Researcher: How does a binder grip a surface where oily methionine and valine side chains lie among charged lysines and glutamates? That is the problem at this site on the ubiquitin-like modifier HUB1 from Sordariales. The binder is a nanobody, and both chains are numbered sequentially, with no antibody scheme.

The target, possibly one domain of the protein, is: MIIVTVNDRLGTKAQIPALPSDTIKQFKVMVAMKIGREPHEILLKRQGERPFKDILTLSEYGISNGVQIDLEVDAGD

The starting nanobody is: QVQLQESGGGLVQAGGSLRLSCAASGRTFIILAMGWFRQAPGKEREFVATVFRSSGNTVYADFVKGRFTLSRDNAKNMVYLQMNSLKPEDTAVYYCGAIATRDPDDLSLARWYWGQGTQVTVSS

Backbone model:
Amino acid sequence: MIIVTVNDRLGTKAQIPALPSDTIKQFKVMVAMKIGREPHEILLKRQGERPFKDILTLSEYGISNGVQIDLEVDAGD
Amino acid sequence: QVQLQESGGGLVQAGGSLRLSCAASGRTFIILAMGWFRQAPGKEREFVATVFRSSGNTVYADFVKGRFTLSRDNAKNMVYLQMNSLKPEDTAVYYCGAIATRDPDDLSLARWYWGQGTQVTVSS
């Protein structure tokens, strides 16, 4: 089990326990519950990069324990 | 459609404990995640704790600081929130919330479902 930090636009950090084998899709459900959004509204990315693809895993993106990633919520940001 | 029913709220003195329960029922849906939120008068609803179906992982809000424990009974589609060391600032209506879908492979079909809430009052 790893702990992944997501940072929202307000500077709030959330720590999400996950498995390296979790898909981005599965991880989005975890984030959605914590922030009160629907999973399809969530974009996860590294700064300056395209959003992570739902079908790939945390490990395929090199996301390990203590990694921080950016959280963006859908709609005209 | 999924219906959520909370129970276990009430009045307790500071330092006390309560156990909240939430049962999910309805037509054939897959619960992806299920947990608890709270709303105090004049405040926005805030996340408390959740558990995820696929991993069994639990996530807690920072203010919990080990005082609350979320557990799950998959066979009954129930979650429980054991709240210990309660403080007056924990006073709120506690809502059970779930993300459920008819197709777990398509997140565009996943929707929120909410219970009616249960009042927790912690006296000083």

Modeller: All the structures and outcomes here are computed predictions about the interface, not measurements. The starting design has no reliably predicted position on the target. Each variant is built on the running best and compared with it.

Researcher: What happens with asparagine 57 to phenylalanine, in the binder's CDR2 loop?

Modeller: Predicted binding is stronger, and this variant becomes the running best. The binder now settles into a definite pose, with Phe57 lying against the target's Met1, Pro17, Ala18 and Leu19. That patch is largely nonpolar, so an aromatic ring probably covers it better than a small polar amide can.

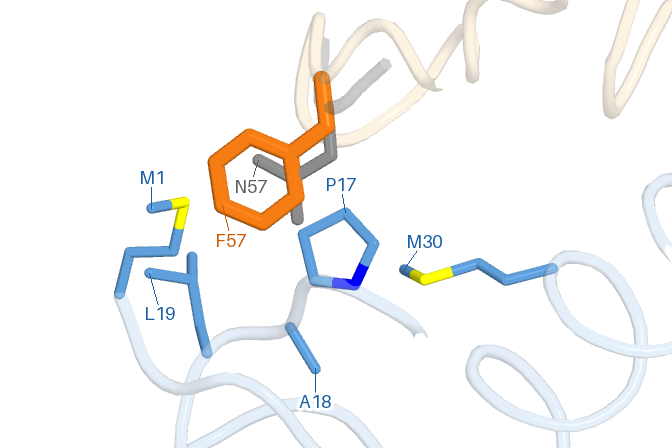
Asparagine 57 to phenylalanine beside target Met1, Pro17, Ala18 and Leu19, with the old side chain gray, the new one orange and target residues blue. In every panel, a dashed line is a polar contact in that particular model; the text counts only contacts that most of the models share.

Researcher: How about methionine 34 to alanine in CDR1, with tryptophan 112 to methionine in CDR3?

Modeller: The pair scores above the running best, and both swaps carry forward. Binder position 34 only grazes target Met33, before and after. Trp112 rests on the target's Met33, Gly36, Arg37 and Glu38 and hydrogen-bonds to the Arg37 backbone. Met112 gives up Arg37, keeps the others, and bonds to Glu38 through its own backbone. The binder's Phe37 also reaches target Gly36, and its Arg111 reaches Glu38. Less bulk may let the binder sit closer, though neither swap can be credited alone.

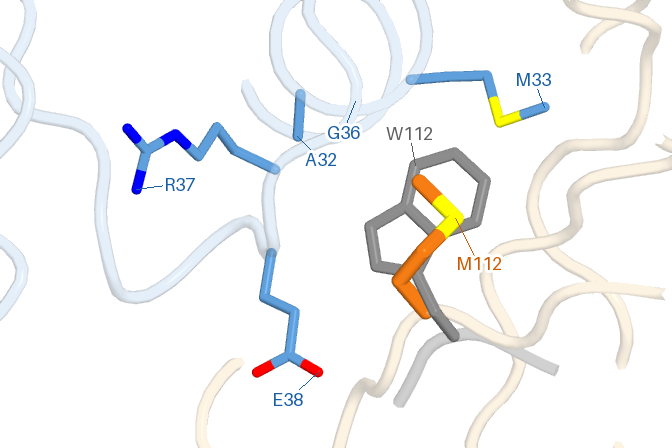
Tryptophan 112 to methionine, with target Met33, Gly36, Arg37 and Glu38.

Researcher: And serine 54 to histidine, in CDR2?

Modeller: This is expected to be a stronger binder, so His54 joins the running best. Serine hardly reaches the target's Gln26 and Met30. Histidine packs against both and hydrogen-bonds to target Asp22. Its longer, polar ring seems suited to a spot that offers both surface to cover and a bonding partner.

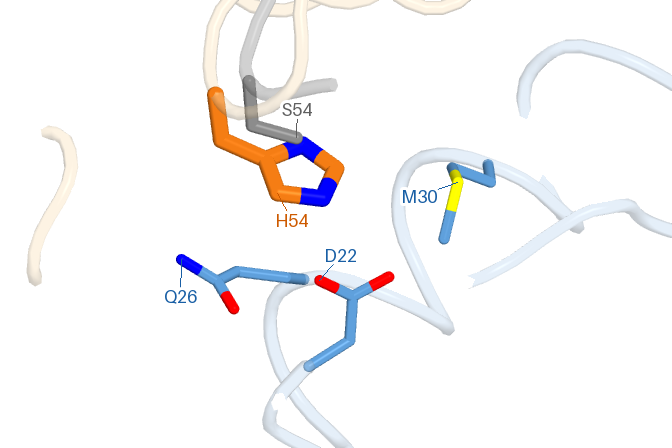
Serine 54 to histidine, with target Asp22, Gln26 and Met30.

Researcher: What does threonine 50 to lysine do, also in CDR2?

Modeller: Predicted binding is much weaker, and threonine stays. Thr50 sits against target Met33. Lysine keeps that contact, adds target Lys34 and hydrogen-bonds to the Met30 backbone, but the binder's Phe52 loses Met33. The likely cost is a positive charge partly buried among methionines and beside another lysine, which the new bond does not repay.

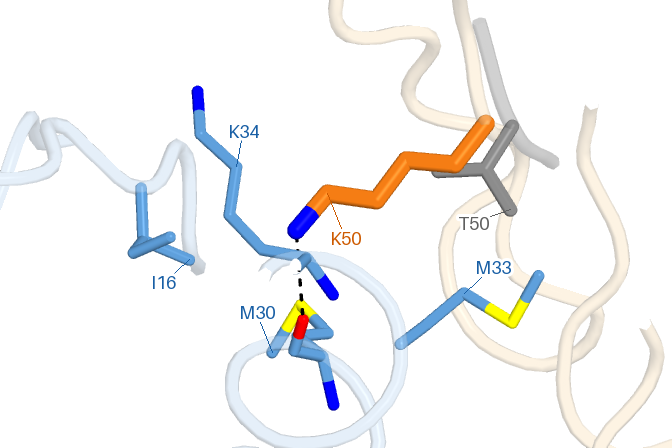
Threonine 50 to lysine, with target Met30, Met33 and Lys34.

Researcher: Suppose leucine 32 to tyrosine in CDR1 comes with isoleucine 99 to tryptophan and proline 104 to tyrosine in CDR3.

Modeller: That variant ranks far lower and is dropped. In the running best, Leu32 touches target Val29, Ile99 nestles against Ala32, Met33 and Pro39, and Pro104 brushes Lys25. With the aromatic replacements, no dependable pose emerges. Crowding is plausible, but this variant cannot show which swap is responsible.

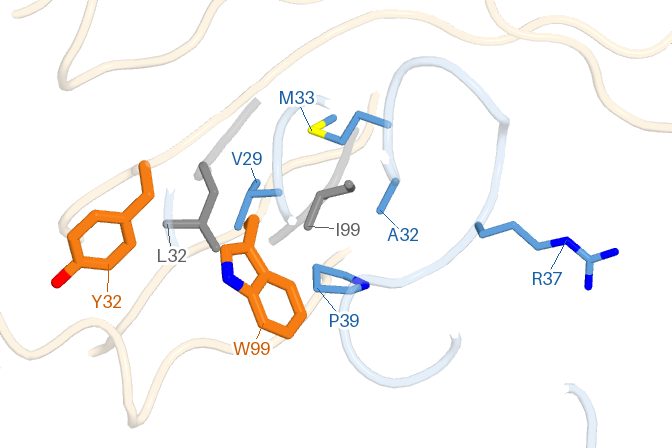
Isoleucine 99 to tryptophan and leucine 32 to tyrosine, with target Val29, Ala32, Met33 and Pro39.

Researcher: What about threonine 58 to alanine, in CDR2?

Modeller: Predicted binding is essentially unchanged, so Thr58 remains. Neither side chain makes a lasting contact with the target. A position can be next in sequence to an interface residue such as Phe57 and still contribute little.

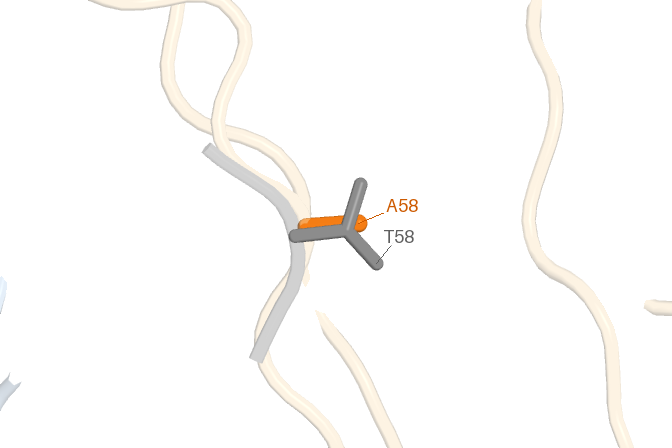
Threonine 58 to alanine, with no target residue near enough to be drawn.

Researcher: How does histidine 54 to arginine compare?

Modeller: It ranks about level, and the running best keeps histidine. Arginine turns the hydrogen bond with target Asp22 into a salt bridge and bonds to Gln26, but lets go of Met30. The binder's Ile99 also picks up target Val29. The gains and losses may cancel, and a salt bridge exposed to water often adds little.

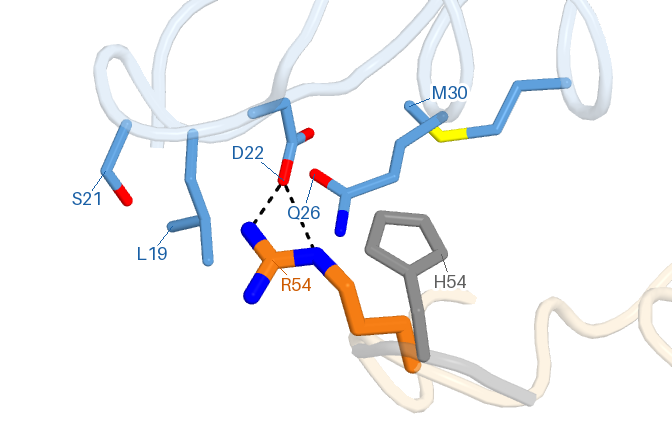
Histidine 54 to arginine, with target Asp22, Gln26 and Met30.

Researcher: Take histidine 54 to glycine, phenylalanine 57 to asparagine and methionine 112 to tyrosine together.

Modeller: The result is expected to be a much weaker binder, and none of it is kept. Gly54 loses the target's Asp22, Gln26 and Met30, while Asn57 leaves the patch from Pro17 to Leu19 and Met1. Tyr112 does add contacts, including a hydrogen bond to the target's Met33 backbone, but the binder's Phe37 comes off Gly36 and its Phe52 off Met33. Undoing the Phe57 swap, which helps on its own, probably explains part of the drop. The tyrosine cannot be judged separately.

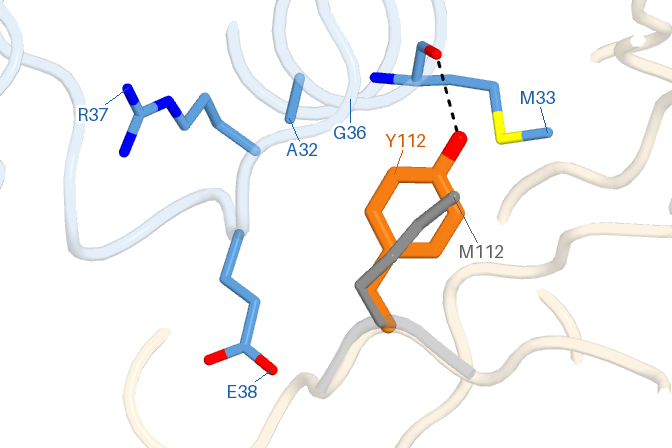
Methionine 112 to tyrosine, with target Met33, Gly36, Arg37 and Glu38.

Researcher: What comes of phenylalanine 52 to glycine and arginine 53 to tryptophan in CDR2, plus leucine 107 to proline in CDR3?

Modeller: This variant ranks higher, and all three swaps enter the running best. Phe52 lies on the target's Met30 and Met33, whereas glycine only skims Met30. Position 53 has no persistent contact either way. Leu107 touches target Lys25, Lys28 and Pro39, and proline keeps only Lys25. The binder's His54 loses its contacts too.

In exchange, binder Ile99 gains target Val29, the Pro104 backbone hydrogen-bonds to Lys25, and Arg111 forms a salt bridge with Glu38. Perhaps the binder shifts to seat CDR3 better, with proline stiffening the loop, but no single swap is isolated.

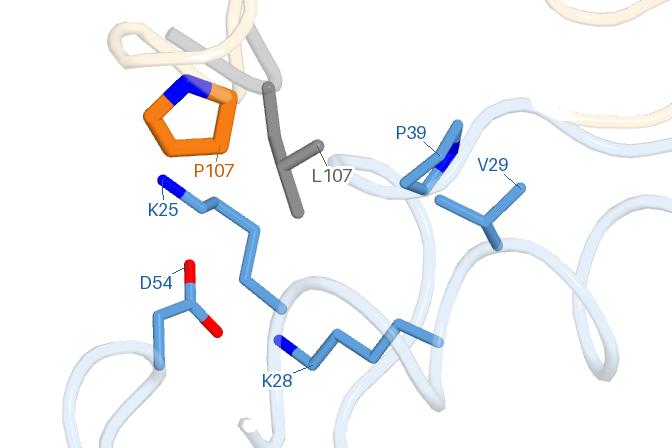
Leucine 107 to proline, with target Lys25, Lys28 and Pro39.

Researcher: And threonine 50 to leucine, with arginine 111 to isoleucine in CDR3?

Modeller: The pair scores about the same as the running best and is not adopted. Leu50 extends threonine's contact with target Met33 to Met30 and Lys34. Ile111 still touches target Glu38 but lacks arginine's salt bridge to it and hydrogen bond to His40. Better packing may offset lost polar bonds, or both effects may be small. Leucine's fit suggests that lysine's trouble at position 50 is more than bulk.

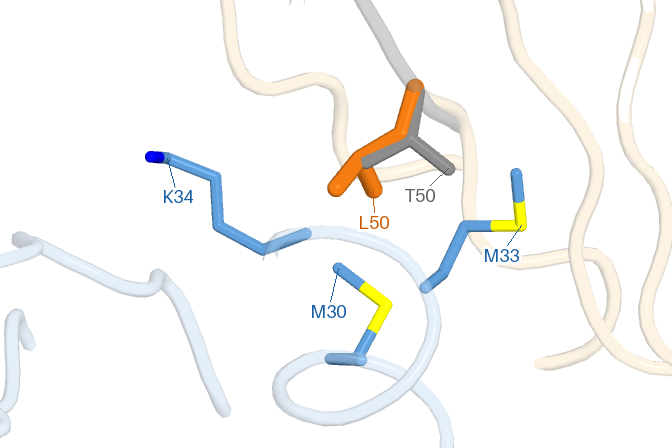
Threonine 50 to leucine, with target Met30, Met33 and Lys34.

Researcher: What does isoleucine 99 to tryptophan do by itself?

Modeller: Predicted binding becomes far weaker, so Ile99 stays. Isoleucine fits among the target's Val29, Ala32, Met33 and Pro39, and with tryptophan the binder has no trustworthy placement. Both residues are hydrophobic, which points to size and shape as the problem. This swap could also account for the earlier drop when it comes with the two tyrosines, though that does not clear them.

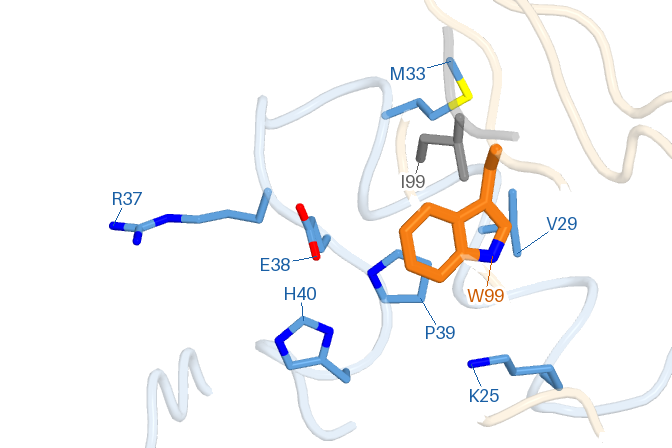
Isoleucine 99 to tryptophan, with target Val29, Met33 and Pro39.

Researcher: Consider glycine 35 to glutamate in CDR1, with threonine 50 to asparagine and valine 59 to phenylalanine in CDR2.

Modeller: It scores far below the running best and is set aside. Beforehand, binder Gly35 lies just within reach of target Met33, Thr50 packs against it, and Val59 touches Pro17 and Lys34. Afterwards the pose is too uncertain to read contacts from. Charge or polarity near the methionine could be at fault, as could the larger ring at position 59.

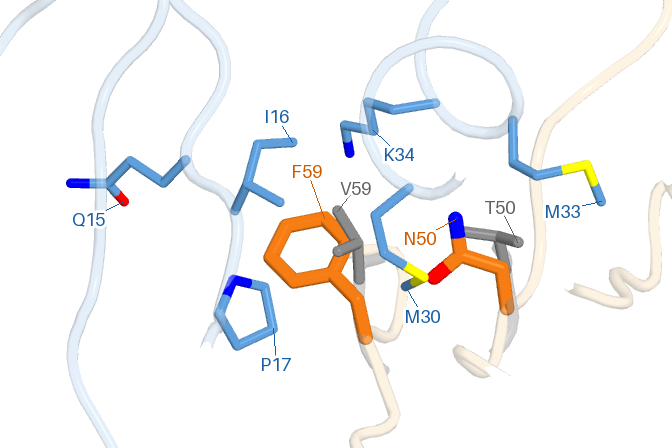
Valine 59 to phenylalanine and threonine 50 to asparagine, with target Pro17, Met30, Met33 and Lys34.

Researcher: How do glycine 52 to leucine and proline 107 to leucine fare?

Modeller: They are expected to give a weaker binder, so glycine and proline remain. Leu52 packs against the target's Val29 and Met30, and Leu107 regains Lys28 and Pro39. The binder's Thr50, Phe57 and Val59 all reach Met30 as well. However, binder Phe37 loses target Gly36, Val59 loses Lys34, and Ile99 loses Val29. The added bulk may tip the binder toward Met30 at the expense of better contacts.

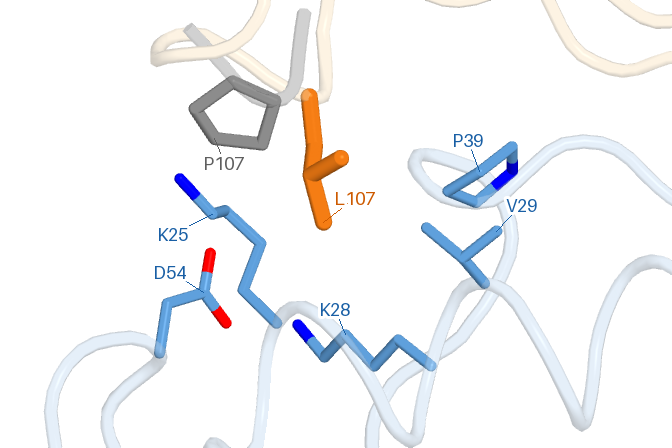
Proline 107 to leucine, with target Lys25, Lys28 and Pro39.

Researcher: What about aspartate 105 to glutamine, in CDR3?

Modeller: It ranks much the same, and Asp105 is retained. Both side chains only brush target Lys25. Aspartate could in principle pair with that lysine, but removing its charge makes little difference, which suggests no important pairing here.

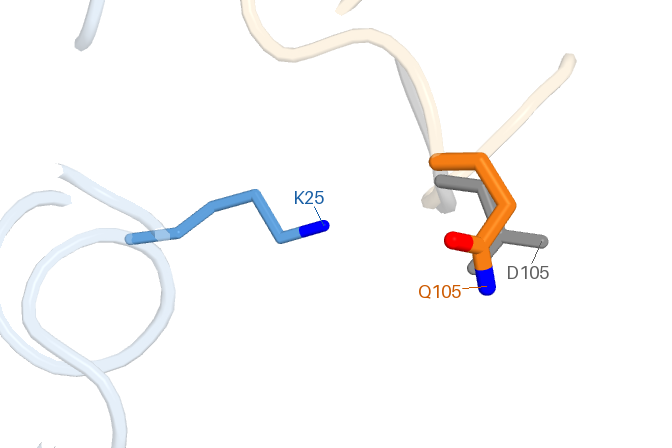
Aspartate 105 to glutamine, with target Lys25.

Researcher: And alanine 33 to leucine, in CDR1?

Modeller: Predicted binding is much weaker, and the swap is discarded. The binder's Ala33 sits directly against the target's Met33, and leucine leaves the complex without a convincing pose. There seems to be room for a methyl group but not a branched chain, even a nonpolar one.

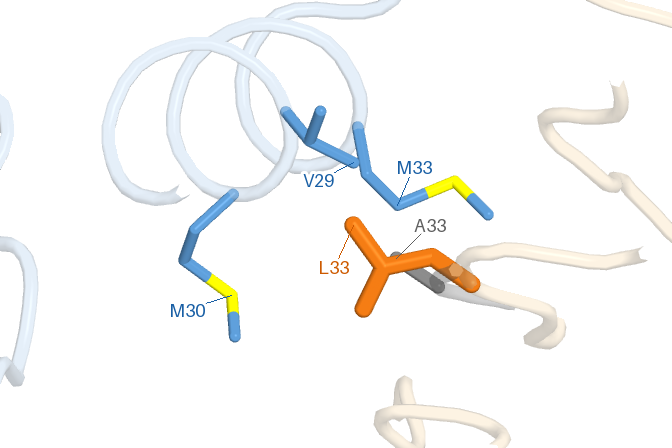
Alanine 33 to leucine, with target Val29, Met30 and Met33.

Researcher: What happens with glycine 52 to methionine and phenylalanine 57 to arginine?

Modeller: The variant ranks lower, leaving the running best as it is. Met52 covers the target's Val29 and Met30, which binder Thr50 and Val59 now also reach in the case of Met30. Arg57 keeps target Met1 and forms a salt bridge with Asp22, but abandons Pro17, Ala18 and Leu19. Uncovering that patch is a likely cost, although bulk at position 52 may contribute.

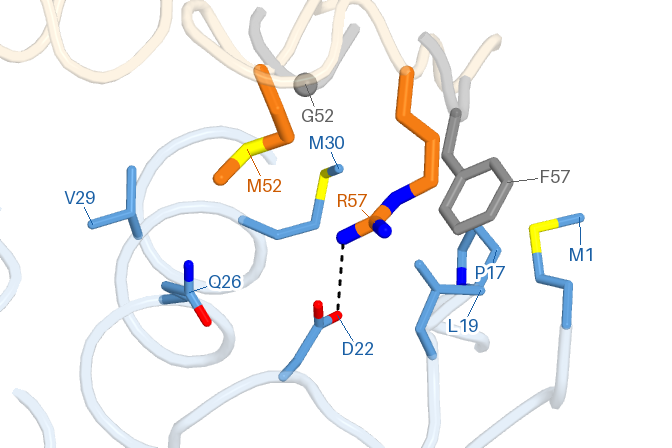
Phenylalanine 57 to arginine and glycine 52 to methionine, with target Met1, Pro17, Leu19, Asp22, Val29 and Met30.

Researcher: Which design is best overall?

Modeller: The one carrying Ala34, Gly52, Trp53, His54, Phe57, Pro107 and Met112. It ranks far higher than the start, and its interface is confidently predicted.

Its sequence is: QVQLQESGGGLVQAGGSLRLSCAASGRTFIILAAGWFRQAPGKEREFVATVGWHSGFTVYADFVKGRFTLSRDNAKNMVYLQMNSLKPEDTAVYYCGAIATRDPDDPSLARMYWGQGTQVTVSS

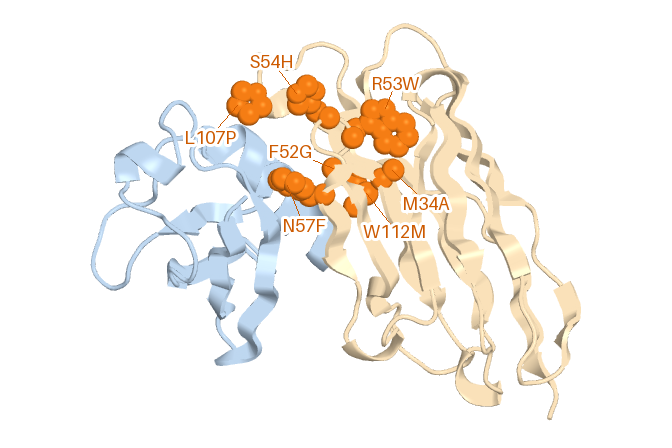
The whole final complex, with the target pale blue, the binder pale orange and side chains that differ from the start as orange spheres.

Researcher: So what does this target want from a binder?

Modeller: The predictions favor a close, mostly nonpolar fit around target Met33, supplied by the binder's Ala33, Phe37, Thr50, Ile99 and Met112. Position 33 appears to need a small side chain, 99 a compact aliphatic one, and 50 an uncharged one. They also favor an aromatic ring at binder position 57 over the target's Met1, Pro17, Ala18 and Leu19, with Val59 alongside.

At the polar rim, binder Arg111 pairs with target Glu38 and the Pro104 backbone bonds to Lys25, though the arginine may be replaceable. Glycine at binder position 52 and proline at 107 are favored, but only on evidence from combined swaps. The predictions argue against crowding positions 33 and 99, burying charge near target Met33, or trading the nonpolar patch for a salt bridge. Extra contacts are no gain if they unseat the rest of the interface.